How does a binder hold a surface where charged and greasy side chains sit side by side? Hydrophobic groups gain from being covered, while carboxylates give up their water reluctantly and need polar partners in return. That is the problem posed by a largely helical site on our target, a ribbon-helix-helix domain-containing protein from Sneathiella.

Here is the target: MTQLSQTLVNRNISVIDPVSGQTHRTSIRLEEIEWAALRDICARENMSINEFCCKADRDERRREHSRTSRIRSAILDHYLNQNRKLDS

And here is the starting binder, a nanobody: EVQLLESGGGEVQPGGSLRLSCAASGFTFSRYVMSWYRQAPGKQREWVSYILMGGAKLYAESVKGRFTISRDNAKNTLYLQMSSLRAEDTAVYYCAKSDPGDILNKRSPSRFVWGQGTLVTVKP

This is the structural model for those sequences.
């Protein structure tokens, strides 16, 4: 049996309200490995964690999902679907 | 063919240090999550550390502050720097290659590719 990290970690991030353009702070709860993946993506894409989360938060395809769920989906999409970087 | 070969194990006194290496071949090293696991006699294999493709690192609580994972993509080599070693760290240490999606989806470690291990013994 292999031990996997499942510890949830709360962190405050700053996101931008797309209507007002104002920054507000919110709390996101992700597993440690999800935070590590997010840091990894941001380093590789030369973007901030706040930028990534704001982009994921505005995902129209998942409008009915929670912010955390949209962020998790964006992390997974990045790693599982490399074609999103390529034009058709 | 994918191959992972661990080295650097040996006997060490409590409080001592060792550096493990894992030489990788047969795949594009920089595109995969690399990890260390360990297995003590009579126990199940347990996770020690991950290092992601961009360098993000994660550690088991039992080794935080004492172990440092790193990778050299130019040399296709994974490292584990171990310090402040304790008797409880005695184990066979395994290098593993994983698809990042398997890690994030919590897929069984049976999907990983494994090295054959290197023995670390911390003397009483």

Every structure and every change in binding we will discuss comes from computation, with nothing measured at the bench. Residues are numbered sequentially along each chain, without an antibody numbering scheme. Each design makes one swap in the best binder so far, which we will call the incumbent.

We begin with P100Y, in CDR3, which is predicted to leave binding about where it is. The binder's Pro100 rests against the target's Tyr79. Tyrosine keeps that contact and spreads onto the target's Ala37, Ile75 and Leu76, but the binder's Leu104 loses Tyr79, and its Lys64 loses a salt bridge to the target's Glu32. Gains and losses may simply cancel, and the starting design remains the incumbent.

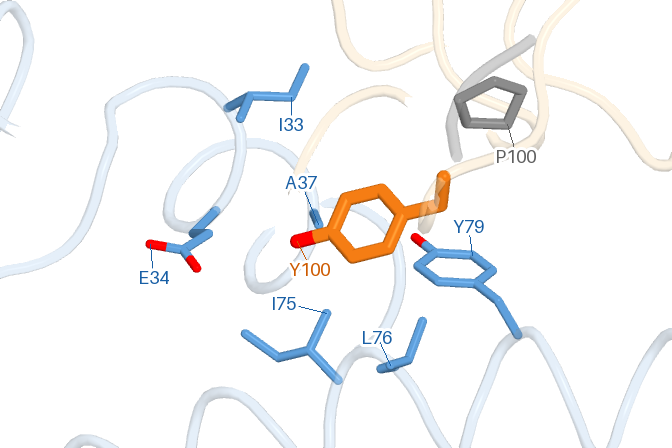
P100Y is shown with the old side chain in gray, the new one in orange, and target residues including Ala37, Ile75, Leu76 and Tyr79 in blue. Throughout, dashed lines are the polar contacts of just the one model drawn; some don't hold up in repeat predictions, and the text doesn't count them.

G54M, in CDR2, is predicted to stabilize the complex. Glycine offers only a backbone hydrogen bond to the target's Asp40. Methionine preserves that bond and lays its side chain along the target's Asp40, Ala43 and Arg44. Even charged residues have hydrocarbon stems, and a long, flexible side chain probably benefits from covering them. This design becomes the incumbent.

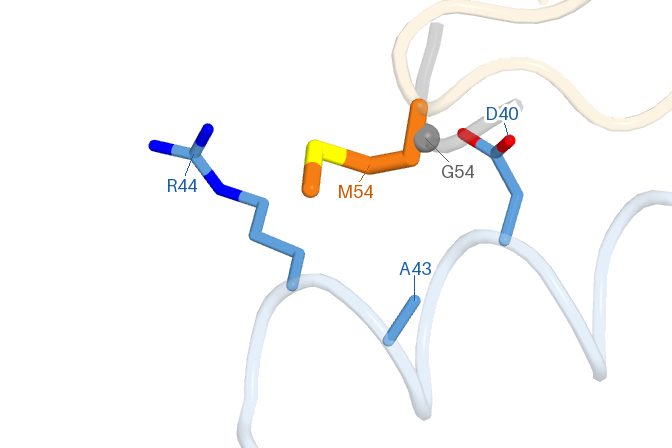
G54M is shown beside the target's Asp40, Ala43 and Arg44.

Next door, G55D is predicted to be harmless, though no help. Aspartate makes the same backbone hydrogen bond to the target's Asp40 that glycine does. You might expect the two acids to repel, but the new side chain makes no contact of its own, so perhaps its charge stays in water. We keep glycine.

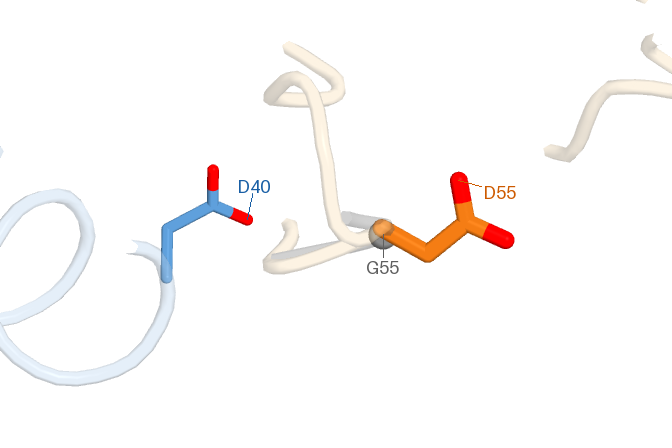
G55D appears with the target's Asp40.

Back in CDR3, L104R is predicted to destabilize the complex severely. In the incumbent, Leu104 nestles among the target's Glu34, Ala37, Ile75 and Tyr79. With arginine, the calculation cannot place the binder reliably, so we have no new contacts to read. A likely reason is that this mostly nonpolar patch cannot repay the cost of burying a charge, even with a glutamate nearby. Leucine stays.

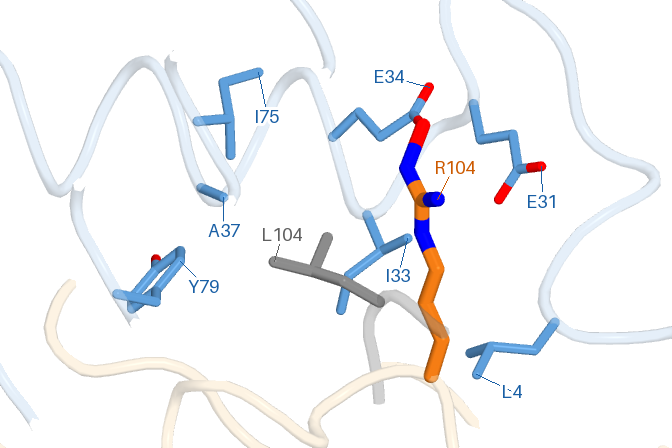
L104R is drawn with target residues including Glu34, Ala37, Ile75 and Tyr79.

The design carrying M54N is predicted to bind far more weakly. Where methionine lies along the target's Asp40, Ala43 and Arg44, asparagine yields no trustworthy arrangement of the complex. A short, polar amide may be unable to reproduce that packing. Yet glycine holds a pose here with no side chain at all, so lost packing cannot be the whole explanation. We retain methionine.

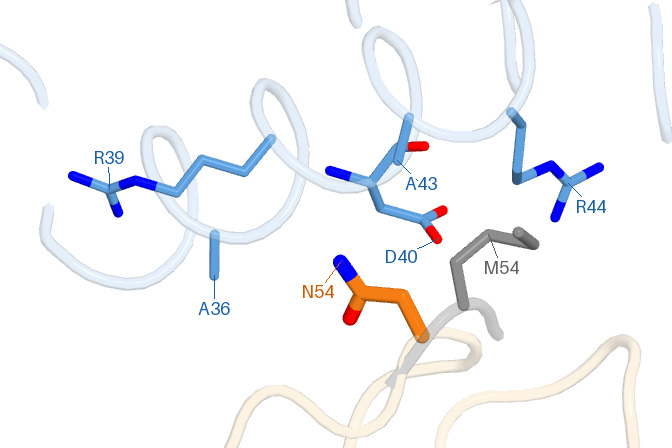
M54N is shown with the target's Ala36, Arg39, Asp40, Ala43 and Arg44.

P100I is favored by the calculation and gives us a new incumbent. Isoleucine touches the target's Tyr79, just as proline does, while a hydrogen bond from the binder's Asp99 to the target's Asn83 disappears. These contacts do not explain the gain. A branched hydrocarbon might fit the ring better, or the loop might relax without proline, but both ideas are conjecture.

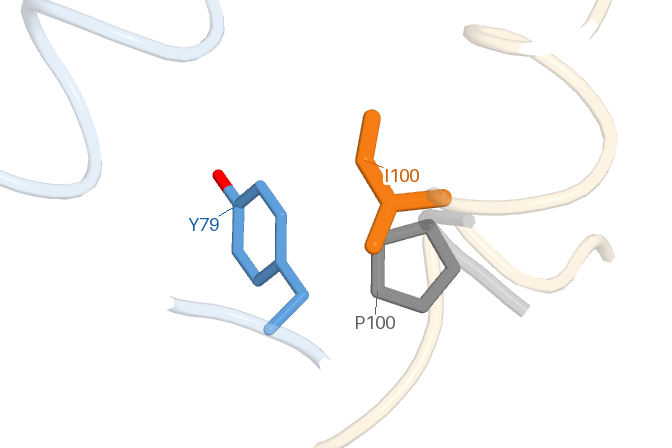
P100I appears next to the target's Tyr79.

Further along CDR3, P109N makes essentially no difference to predicted binding. Proline touches Met1 at the very start of the target chain, and asparagine finds no lasting partner. Elsewhere, the binder's Arg31 gains a salt bridge to the target's Asp87. The contact with the chain end seems dispensable, and the incumbent stands.

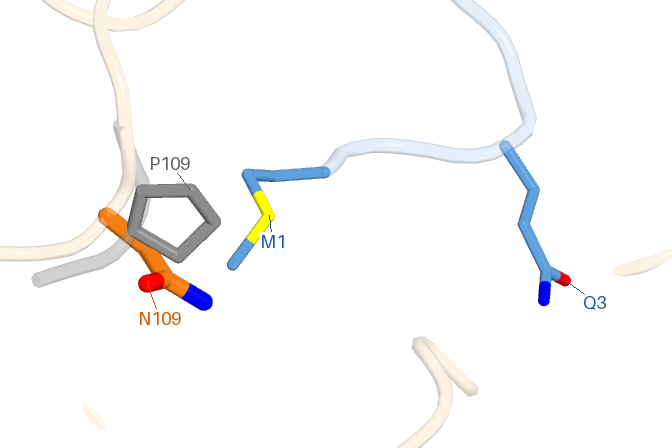
P109N is shown with the target's Met1 and Gln3.

Now take L58F, in CDR2, which is predicted to be very harmful. Leucine sits against the target's Glu32, Ile33 and Ala36. Phenylalanine keeps those partners and adds the target's Leu4, but look at the rest of the loop. The binder's Leu52 shifts off the target's Ala37 and Asp40 toward Ile33, and the binder's Met53 loses its backbone hydrogen bond to Asp40. The larger ring seems to push CDR2 out of position, and we leave it behind.

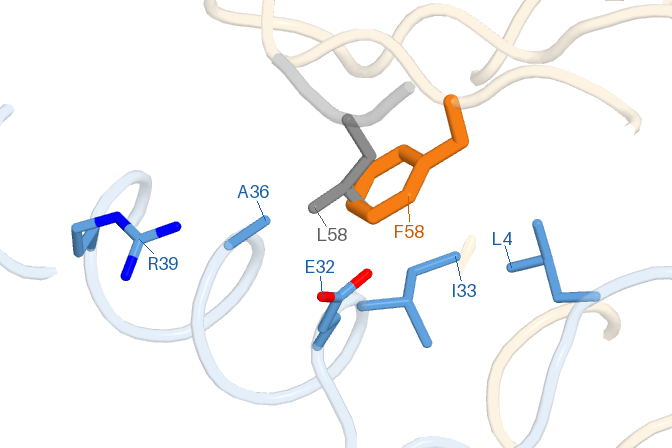
L58F is drawn among the target's Leu4, Glu32, Ile33, Ala36 and Arg39.

With G101L, in CDR3, the nanobody is predicted to bind more tightly. Glycine has no persistent contact here, whereas leucine reaches the target's Leu76, Tyr79 and Leu80. These form a hydrophobic face on a helix, and covering it with no contacts lost elsewhere plausibly accounts for the gain. The incumbent now carries G54M/P100I/G101L.

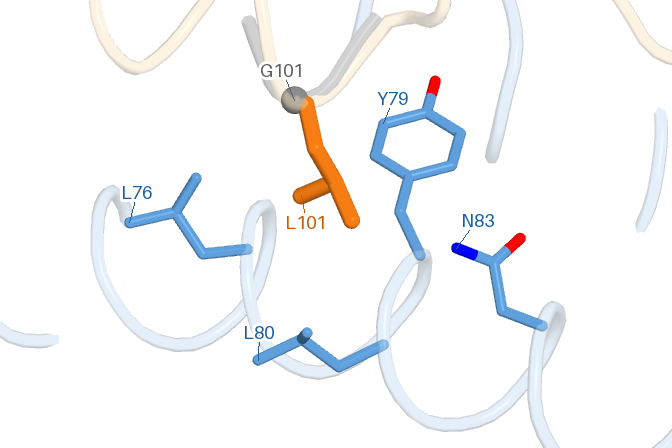
G101L is shown with the target's Leu76, Tyr79, Leu80 and Asn83.

M54E is neither favored nor disfavored by the calculation. Like methionine, glutamate bonds through its backbone to the target's Asp40 and lies against Asp40 and Arg44. It gives up the target's Ala43 and forms a salt bridge with Arg44, while the binder's framework picks up contacts at the target's N-terminus. Compare that with asparagine: reaching the arginine may matter more here than being nonpolar. With no net gain, methionine stays.

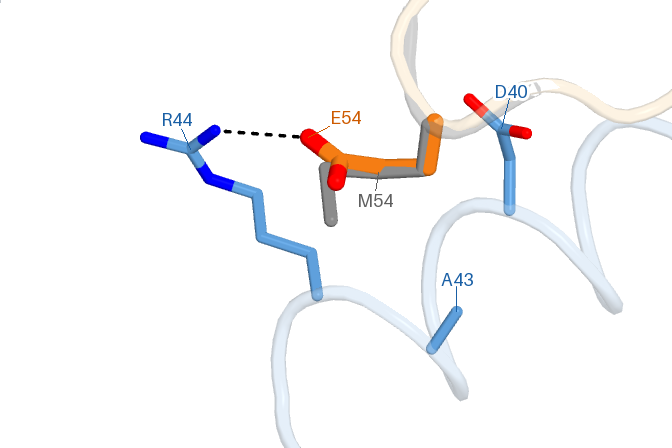
M54E appears beside the target's Asp40, Ala43 and Arg44.

I100Y is predicted to destabilize the complex markedly. Isoleucine touches only the target's Tyr79, and tyrosine extends to Ile33 and Ala37 as well. Meanwhile, the binder's Leu101 loses Tyr79, and its Leu104 loses the target's Glu34 and Leu76. Recall that tyrosine is about as good as proline in the starting design. Here it replaces a better residue in a loop that also holds Leu101, so it probably has more good packing to disturb. We keep isoleucine.

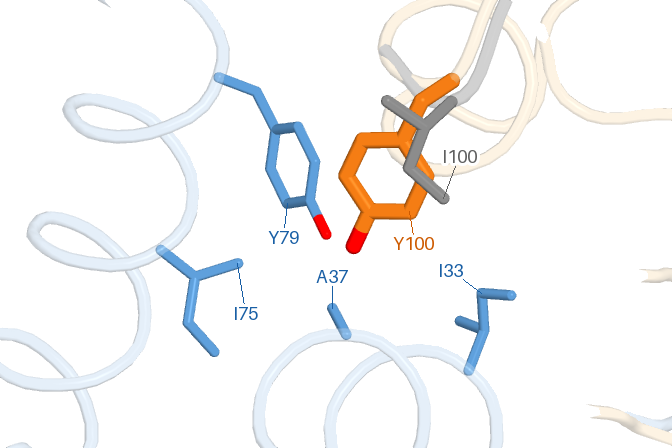
I100Y is drawn with the target's Ile33, Ala37, Ile75 and Tyr79.

In CDR2, L52K is strongly disfavored by the calculation. Leucine covers the target's Ala36 and Ala37 and touches Asp40, while the lysine design has no dependable docked structure. Lysine could in principle pair with the aspartate, but the alanines offer a charge nothing to replace its water, which may be the trouble. The incumbent is unchanged.

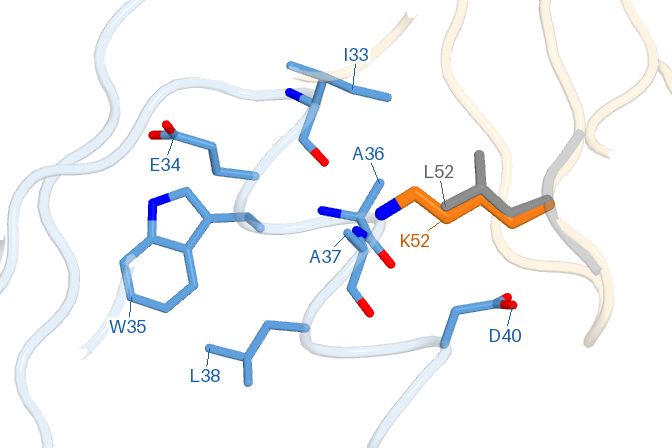
L52K is laid onto the earlier design's pose, with target residues including Ala36, Ala37 and Asp40.

The G55N design is predicted to bind about as tightly as the incumbent and does not replace it. Asparagine retains glycine's backbone hydrogen bond to the target's Asp40 and adds nothing through its side chain. The binder's framework residue Arg45 gains contacts with the target's Met1 and Thr2, to no evident benefit.

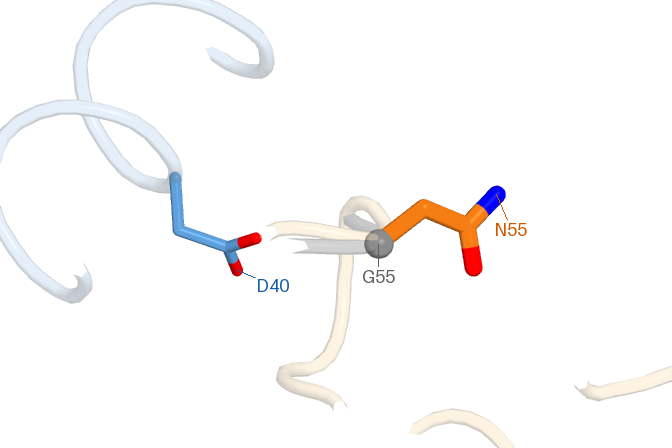
G55N is shown next to the target's Asp40.

G55L, at the same position, is predicted to be neutral. The backbone bond to the target's Asp40 persists, and the binder's Tyr50 picks up the target's Ile33. Acidic, polar and hydrophobic side chains all fare like glycine here, which suggests that the backbone does the work. Glycine carries forward.

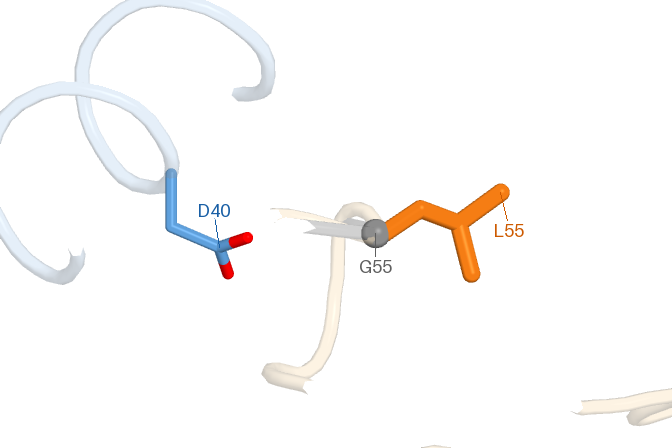
G55L is drawn with the target's Asp40.

M53N, also in CDR2, is predicted to be harmful. Both residues donate or accept a backbone hydrogen bond with the target's Asp40, but only methionine reaches the target's Tyr79. Sulfur and hydrocarbon sit well against an aromatic ring, so losing that contact is the likely cost. New contacts at the target's N-terminus do not make up for it, and we keep methionine.

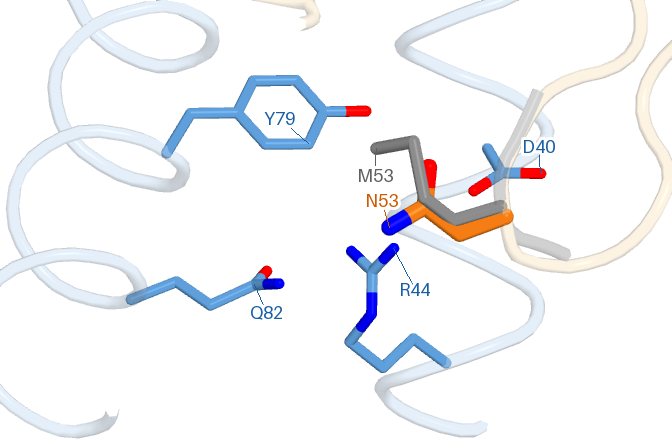
M53N appears with the target's Asp40, Arg44, Tyr79 and Gln82.

Y59V, at the edge of CDR2, is predicted neither to stabilize nor to destabilize the complex. Neither tyrosine nor valine stays in touch with the target. The salt bridge from the binder's Lys64 to the target's Glu32 drops out, hinting that it contributes little. The incumbent holds.

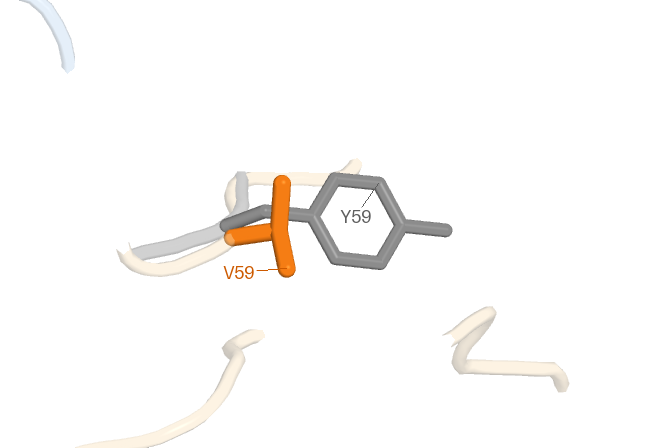
Y59V is shown alone, with no target residue close enough to draw.

In CDR3, P109L is predicted to be harmless. In the current incumbent, proline has no settled contact, while leucine meets the target's Met1 and Thr2. The binder's Lys64 again loses its salt bridge. Chain ends are often mobile, which may be why touching this one earns nothing, and the swap is not kept.

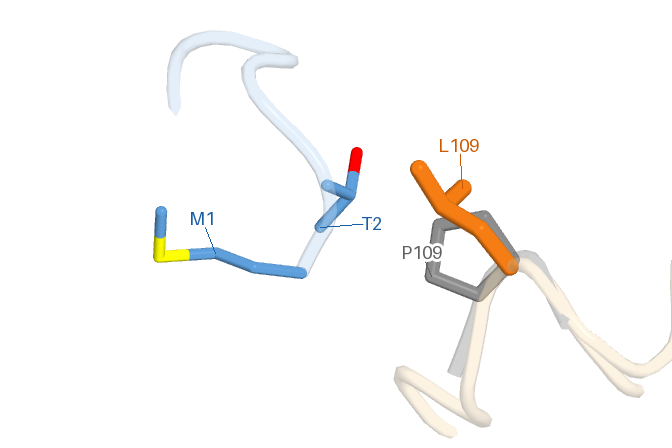
P109L is drawn beside the target's Met1 and Thr2.

P109W leaves predicted binding essentially unchanged. Tryptophan rests on the target's Met1, where proline has no regular partner. Since asparagine, leucine and tryptophan all perform like proline, this position appears to lie outside the working core of the interface. Proline stays.

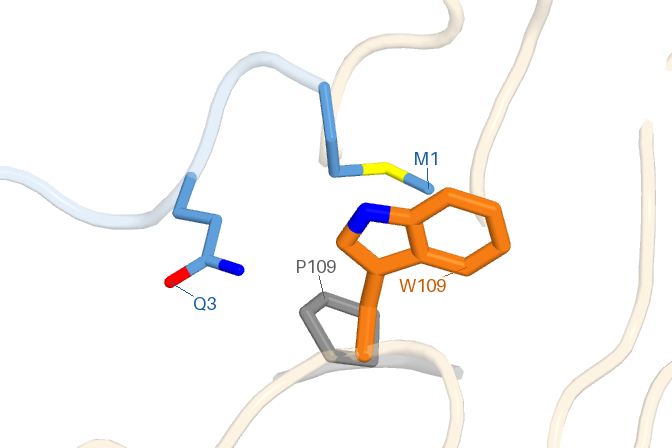
P109W is shown with the target's Met1 and Gln3.

The best design overall is therefore G54M/P100I/G101L. It is predicted to bind far more tightly than the start, and its interface is modelled with confidence.

Here is its sequence: EVQLLESGGGEVQPGGSLRLSCAASGFTFSRYVMSWYRQAPGKQREWVSYILMMGAKLYAESVKGRFTISRDNAKNTLYLQMSSLRAEDTAVYYCAKSDILDILNKRSPSRFVWGQGTLVTVKP

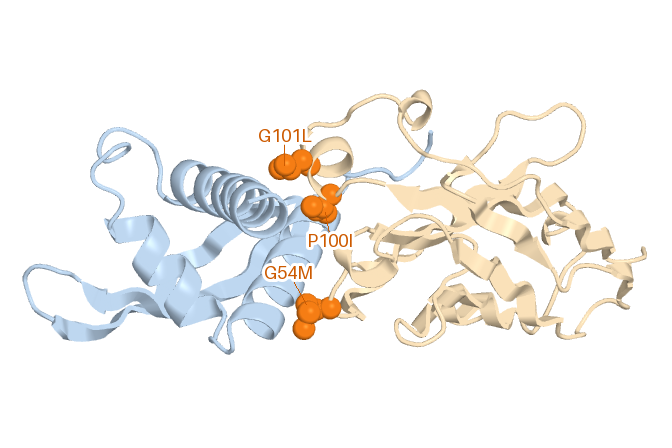
The whole final complex is shown with the target in pale blue, the binder in pale orange, and the side chains changed by G54M/P100I/G101L as orange spheres.

So what does this target want from a binder? The predictions favor a CDR2 whose backbone, from positions 53 through 56, supplies hydrogen bonds to the target's Asp40. Around those bonds, they favor leucine at binder position 52 over the target's alanines, methionine at 53 against the target's Tyr79, and leucine at 58 beside the target's Ile33. Binder position 54 does best with a long side chain, methionine or glutamate, that reaches the target's Arg44. In CDR3, the preference is for an aliphatic cluster of Ile100, Leu101 and Leu104, which together cover the target's Leu76, Tyr79 and Leu80.

The calculations tolerate every swap tried at binder positions 55, 59 and 109, and show no clear reward for extra contact with the target's N-terminus. They argue against a positive charge at 52 or 104, asparagine at 53 or 54, and an aromatic ring at 58 or, in the finished loop, at 100, where a larger side chain touches more of the target while its neighbors lose their hold.